# Reshaping a nanobody against a MaoC-like protein

We begin with a 120-residue nanobody that rests all three of its binding loops, the CDRs, against a MaoC-like domain-containing protein from Hyphomicrobiales. Every complex here is modelled, and every binding outcome is predicted from those models rather than measured.

The target: MSGAQTDLPVWVFDDFSPGQPLGNFAITLDDAHLDNWTAIYGERKSNESVPAGMLVAAMMEAYLNAAQPRPPGNIHASQKLVFGRSVKAGDKLEAQVSCLSKERRKERGWVTFGVVLSVEGQDVLNGEIRTIWAR

The starting nanobody: QVQLVESGGGLVQAGGSLRLSCAASGSISNFPYMGWYRQAPGKQREVVATSTGPSRTKYADSVKGRFTISRDNDKNTVDLQMNNLKPEDTADYYCRAVRIDWSGTEPDYWGQGTQVTVSS

In silico complex, binder last:
């Protein structure tokens, strides 16, 4: 419900500090998630690795849960992805989100976030998400 | 799905203190937003305090300096310590949790509330 985010004090550029942890989130990619994916993109065998697209979606869920509520008008400018070990259905992913850096240039507030997805302490996906923060 | 259950409400004299507790059925570390809201008779529900990240809390001006929100990850609770209570703090108090789920929806979880009455 969009009204929920407008009722809370939003994260603004000045709230971020480079190196700051922003949260840890548990994400489970269960059979229901795989069934939804398969319904859209085609059948997969149950013993195959979770598709890279699902791992990116999990990264985005963790990223979107960090630094909430957000002001309207943030821009997702770019991202870098480095994939690690494979993931199977039922694996429990842990996502760690942090502020990697920030820089104000020409009145634009650039914030770079790091998201590390891991299973049992082994990296699955290291993501960097560069944004222009609206406020 | 998560369930939120508030406790600790009651009747208290002005100037007194109460501690509200919100127990979650799952790990509170999965909720970037936990907050306390209140609704007095005839008024709209308003935010009282929020916990929106490690060491990040915000308070309504009317309660700043008197109320403290805190998370206890071991007990899966979010508490609201209310000191120096005033009759205008009389309200139903509600716990809220917000998380963006896998589908991009923002599920909005509310407790059923606990009544606080501050007598003059």

Numbering runs sequentially along each chain, without an antibody scheme. In CDR1, Asn30 hydrogen-bonds to the backbone of target Ala26, while Pro32 lies against target Phe25 and Asn65. In CDR2, Arg56 forms a salt bridge with target Asp15. In CDR3, Arg99 pairs with target Glu61, and Ile100 and Trp102 settle against helical surface. We compare each candidate with the reference, the best design so far.

## T50M and W102D

The T50M, W102D variant is predicted to lose affinity. Binder Thr50 only grazes target Leu8 and Pro9, but Trp102 covers a largely nonpolar target patch that includes Ile27, Met54 and Ala57. Aspartate would give up that coverage and bring a negative charge near target Glu61. That is a plausible cause, though the mutations come together and the candidate has no reliable pose.

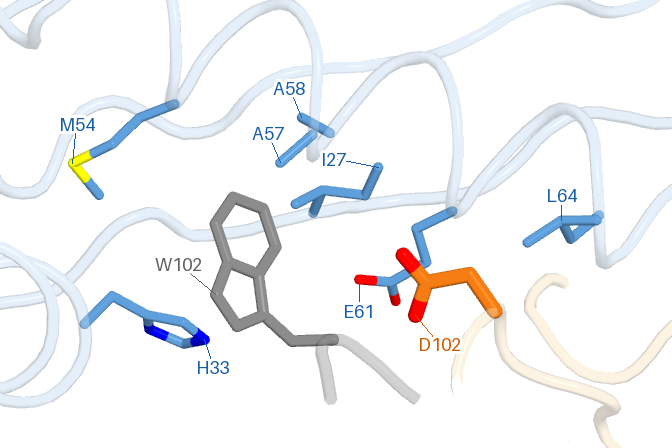
W102D laid onto the reference pose, with the old side chain gray, the new one orange, and target residues including Ile27, Met54 and Glu61 blue. Dashes in these pictures mark polar contacts in a single prediction; the description keeps to bonds found in a majority of the models.

## Y33V and R96K

With Y33V and R96K, the candidate roughly matches the reference in predicted binding, so we keep neither. Binder Tyr33 lies against target Leu8 and Pro69, whereas the smaller valine meets Gln68. Binder position 96 makes no lasting contact either way. Trp102 also loses touch with target Leu29, Met54 and Ala57, which suggests that it does not need its whole patch.

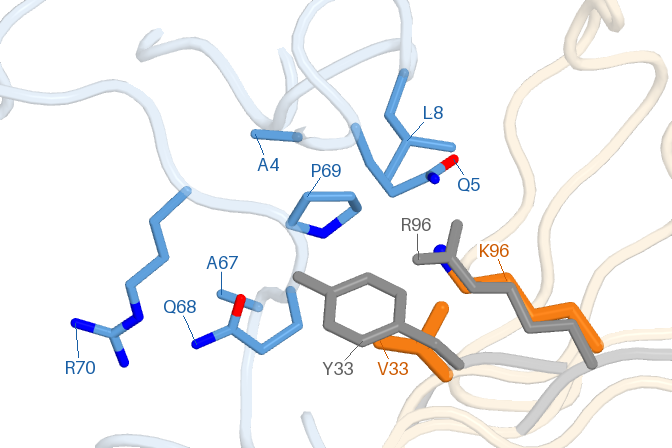
Y33V and R96K, with target Leu8, Gln68 and Pro69.

## R96V and D101W

Here we examine R96V with D101W, and predicted binding is diminished. Binder Arg96 has no stable target partner, and Asp101 only brushes target Glu61. Replacing both charges with hydrophobic groups might disturb the shape of CDR3, but the candidate cannot be placed with confidence, and the contacts leave the loss unexplained.

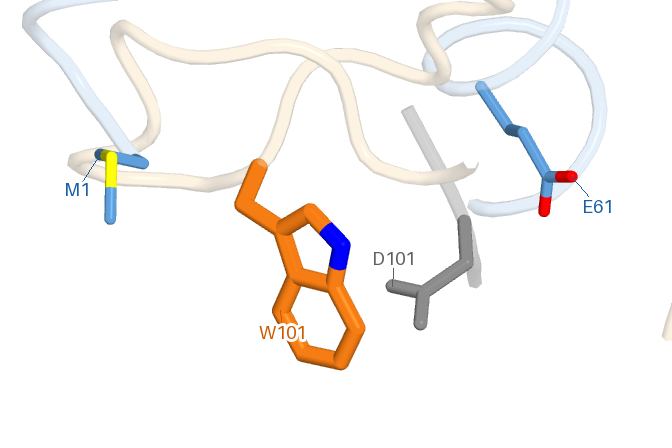
D101W laid onto the reference pose, with target Met1 and Glu61.

## I28H and N30G

Carrying I28H and N30G, the nanobody is a far stronger predicted binder and becomes our reference. Binder Ile28 has no steady partner, but histidine there rests against target Ile27. Gly30 gives up the asparagine's hydrogen bond to target Ala26 and merely skims Asn24 and Phe25.

Now notice that the pose shifts. Binder Ser27 and Ser29 form backbone-to-backbone hydrogen bonds with target Thr28 and Ala26, respectively, and binder Pro32 trades target Phe25 for Gln68. CDR2 gives up some packing, against target Leu22 and Pro9. Removing the side chain at position 30 may let CDR1 pair with the target strand, although we cannot credit either mutation alone.

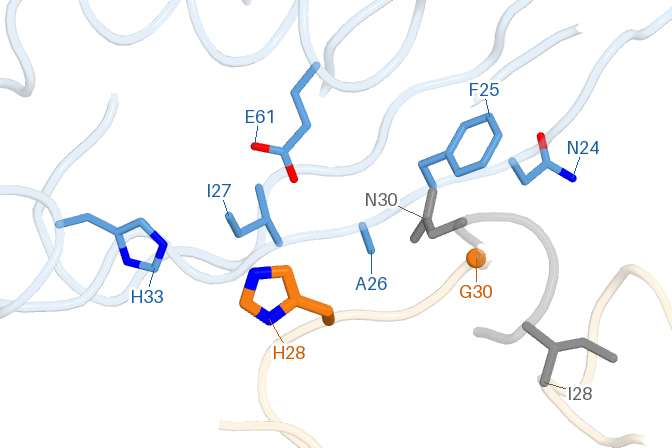
I28H and N30G, with the old binder laid onto the new pose beside target Asn24 through Ile27.

## S51T

Incorporating S51T is expected to boost affinity, and we carry it forward. Binder Ser51 makes no persistent contact, while threonine lightly touches target Leu8. The gain belongs to this one mutation, yet so faint a contact hardly explains it. Perhaps the branched side chain also steadies CDR2.

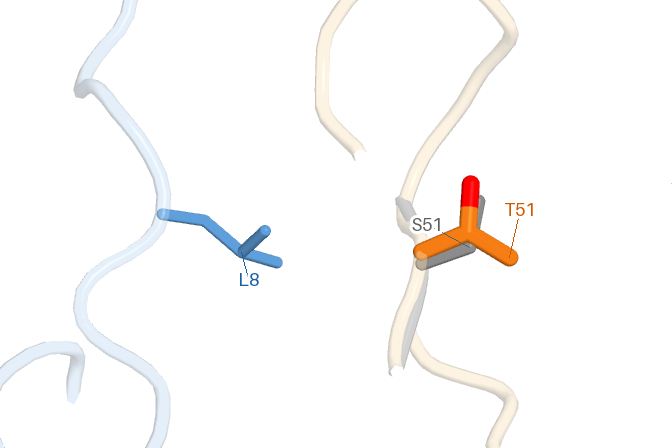
S51T beside target Leu8.

## S29P and G30S

The S29P, G30S variant loses a great deal of predicted affinity. Proline has no backbone NH to donate, and binder position 29 loses its backbone bond to target Ala26. Binder Arg99 loses its own bond to Ala26 as well. The new Ser30 meets target Phe25 and hydrogen-bonds to the Ala26 backbone, but that apparently cannot replace the original pairing.

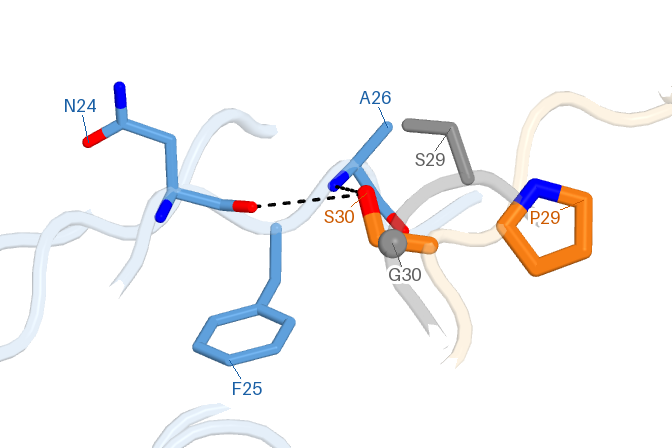
S29P and G30S, with target Asn24, Phe25 and Ala26.

## I100P and W102P

The pair I100P and W102P falls far below the reference in predicted binding. In the reference, binder Ile100 contacts target Leu64, Asn65 and Gln68, and Trp102 contacts target Tyr41, Ala57 and Glu61. Their backbones also hydrogen-bond to Asn65 and Glu61. No dependable pose emerges, so we can only infer that the prolines sacrifice packing and distort that backbone.

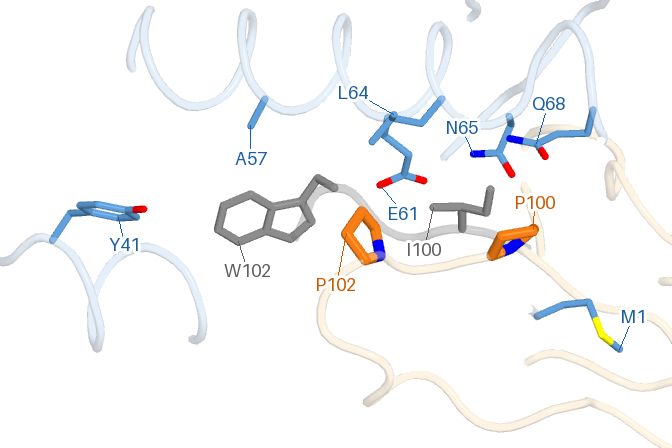
I100P and W102P laid onto the reference pose, with target Tyr41, Glu61, Leu64 and Asn65.

## Y33D and I100W

Now consider Y33D with I100W, where modelled binding is sharply diminished. Binder Tyr33 touches target Met1, Gln68 and Pro69, while aspartate holds on to nothing. Trp100 keeps the contacts with target Leu64 and Gln68 and the backbone bond to Asn65, but no longer nestles against that residue. Either the lost ring at 33 or the added bulk at 100 could be responsible.

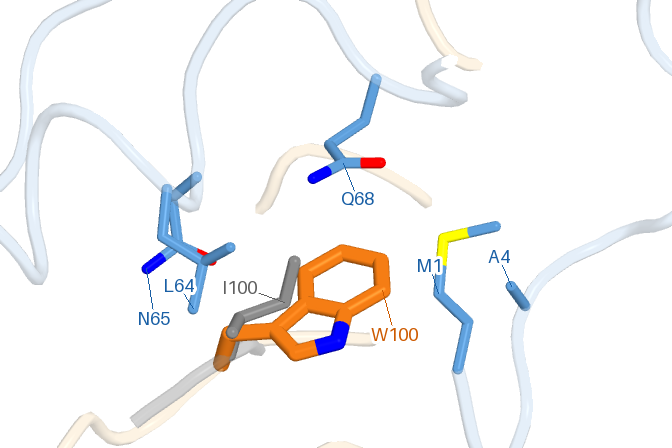
I100W, with target Leu64, Asn65 and Gln68.

## R56K

As a variant of the reference, R56K is a weaker predicted binder. Like the binder's arginine, lysine lies along target Pro9 and Trp11 and forms a salt bridge with Asp15. What disappears is the hydrogen bond to the Pro9 backbone. Charge alone seems insufficient here: arginine's broad guanidinium group can serve several acceptors at once.

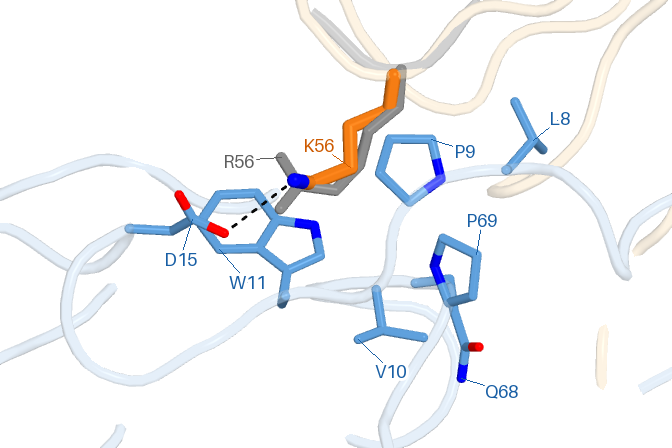
R56K, with target Pro9, Trp11 and Asp15.

## T52N and R56N

Incorporating T52N and R56N is predicted to reduce affinity greatly. At binder position 52, asparagine keeps the contact with target Leu8 and the bond to the Gln68 backbone, but loses the packing against Gln68. At 56, the short, neutral side chain loses both the salt bridge to target Asp15 and the bond to Pro9. Given R56K, position 56 is the likelier source of the loss.

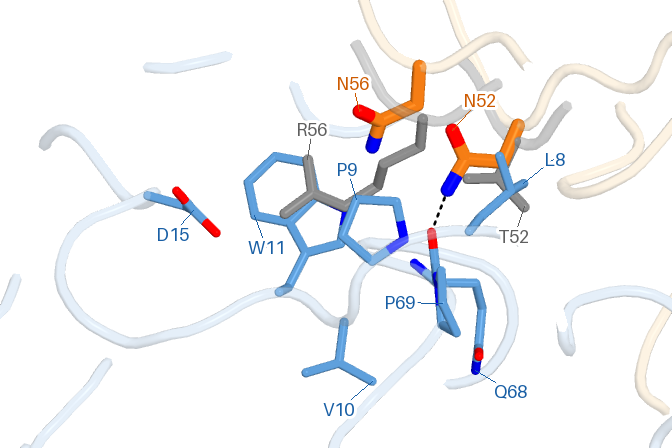
T52N and R56N, with target Leu8, Pro9, Asp15 and Gln68.

## R56W and K58R

The R56W, K58R variant suffers a large drop in computed affinity. Tryptophan cannot reproduce binder Arg56's salt bridge to target Asp15, whereas K58R preserves the positive charge beside target Asp7. Suspicion again falls on position 56, though we have no trustworthy pose to check.

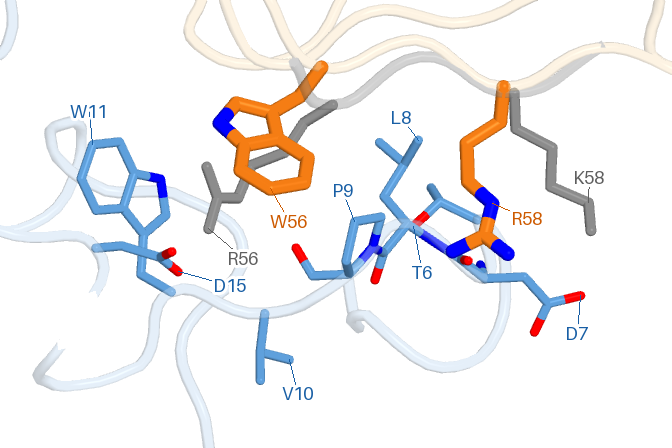
R56W and K58R laid onto the reference pose, with target Asp7, Trp11 and Asp15.

## S29I and I100T

Together, S29I and I100T are predicted to underperform the reference. Binder Ile29 gains packing against target Phe25, Ile27 and Glu61 but loses the backbone bond to Ala26. CDR1 rearranges, with His28 replacing Ser27 as the partner of target Thr28. Meanwhile binder Thr100 retains its backbone bond but packs only against target Leu64. The altered pairing, the smaller side chain at 100, or both may outweigh the new contacts.

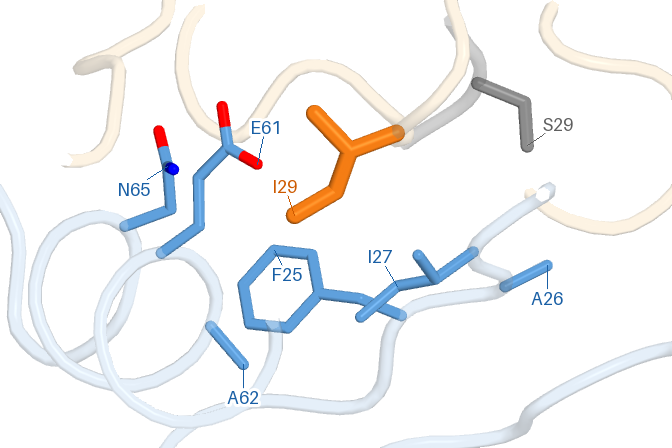
S29I, with the old binder laid onto the new pose near target Phe25, Ala26, Ile27 and Glu61.

## Y33T and I100M

Here we look at Y33T with I100M, and predicted binding weakens. Binder Thr33 loses the tyrosine's contacts. Met100 keeps target Leu64 and the backbone bond to Asn65, but loses the packing against Asn65 and Gln68. A flexible methionine may fill this spot less well than isoleucine, though the two mutations cannot be separated.

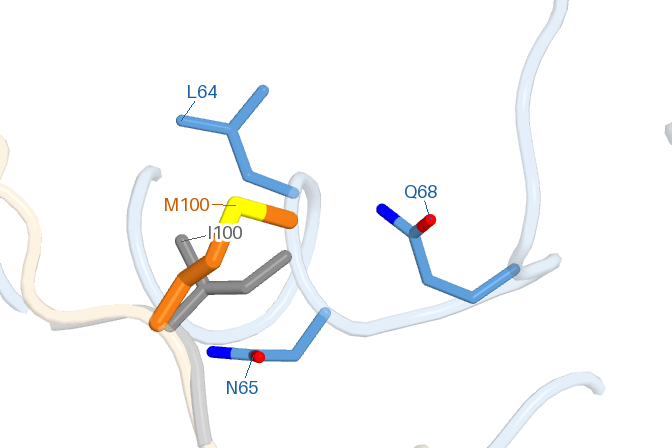
I100M, with target Leu64, Asn65 and Gln68.

## P107R and D108Y

With P107R and D108Y, the candidate is a stronger predicted binder, and both mutations join the reference. Neither original binder residue holds a target contact, nor does Arg107. Tyr108 just grazes target Ser2 and Ala4. These contacts explain little, although removing a proline and a negative charge may help CDR3 settle beside the target's N-terminus.

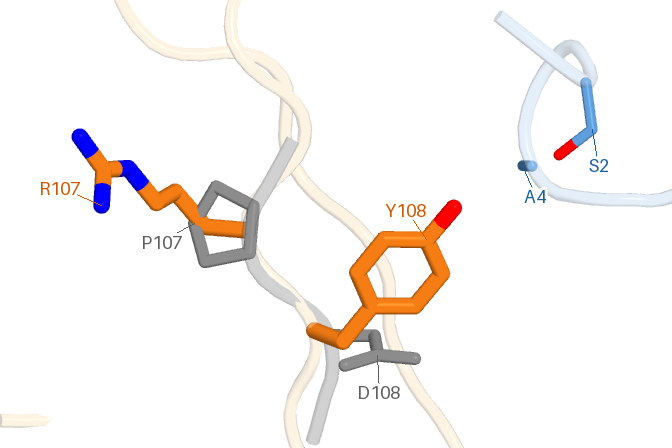
P107R and D108Y, with target Ser2 and Ala4.

## Y33L and T52V

Introducing Y33L and T52V is expected to reduce affinity. In this reference, binder Tyr33 touches target Ala4, Leu8, Gln68 and Pro69 and hydrogen-bonds to Gln68, while leucine reaches only Thr6. Binder Val52 packs more widely than threonine but loses the bond to the Gln68 backbone. Both mutations remove a hydroxyl, and nonpolar contact seemingly does not compensate.

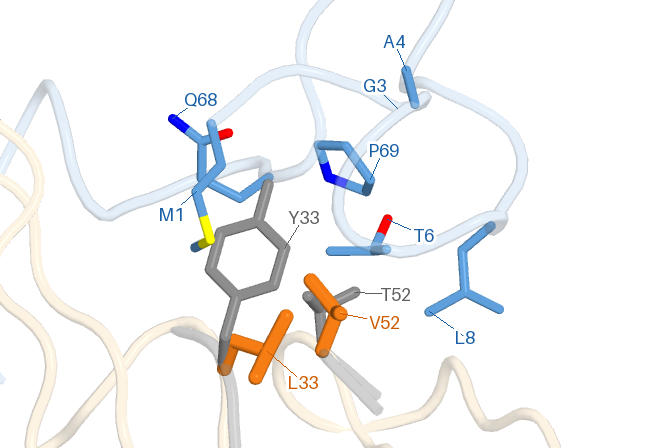
Y33L and T52V, with target Thr6, Leu8, Gln68 and Pro69.

## What this target asks of a binder

The best design overall carries I28H, N30G, S51T, P107R and D108Y. It is predicted to bind far better than the starting nanobody, with a confidently modelled interface.

Its sequence: QVQLVESGGGLVQAGGSLRLSCAASGSHSGFPYMGWYRQAPGKQREVVATTTGPSRTKYADSVKGRFTISRDNDKNTVDLQMNNLKPEDTADYYCRAVRIDWSGTERYYWGQGTQVTVSS

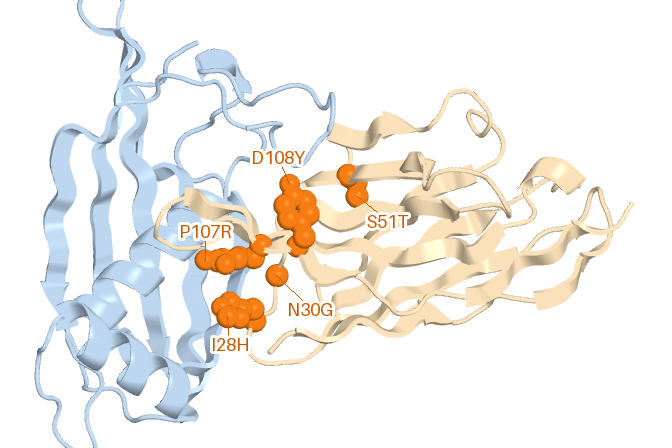
The whole final complex, with the target pale blue, the binder pale orange, and side chains that differ from the start as orange spheres.

The predictions favor a CDR1 whose backbone pairs with target Ala26 and Thr28, with histidine at binder position 28, serine at 29 and glycine at 30. In CDR2 they favor threonines at 51 and 52 and, most clearly, arginine at 56, which engages both target Asp15 and the nearby backbone. In CDR3 they favor the branched Ile100 and aromatic Trp102 against the helical surface, along with the Arg107 and Tyr108 pair. Arg99, never varied, supplies a salt bridge to target Glu61. Tyrosine suits binder position 33, although valine is tolerated alongside R96K in the starting design.

They disfavor replacing Arg56, even with lysine. They also disfavor candidates with proline or isoleucine at 29, prolines at 100 and 102, or aspartate in place of the rings at 33 or 102, though those warnings rest on paired mutations.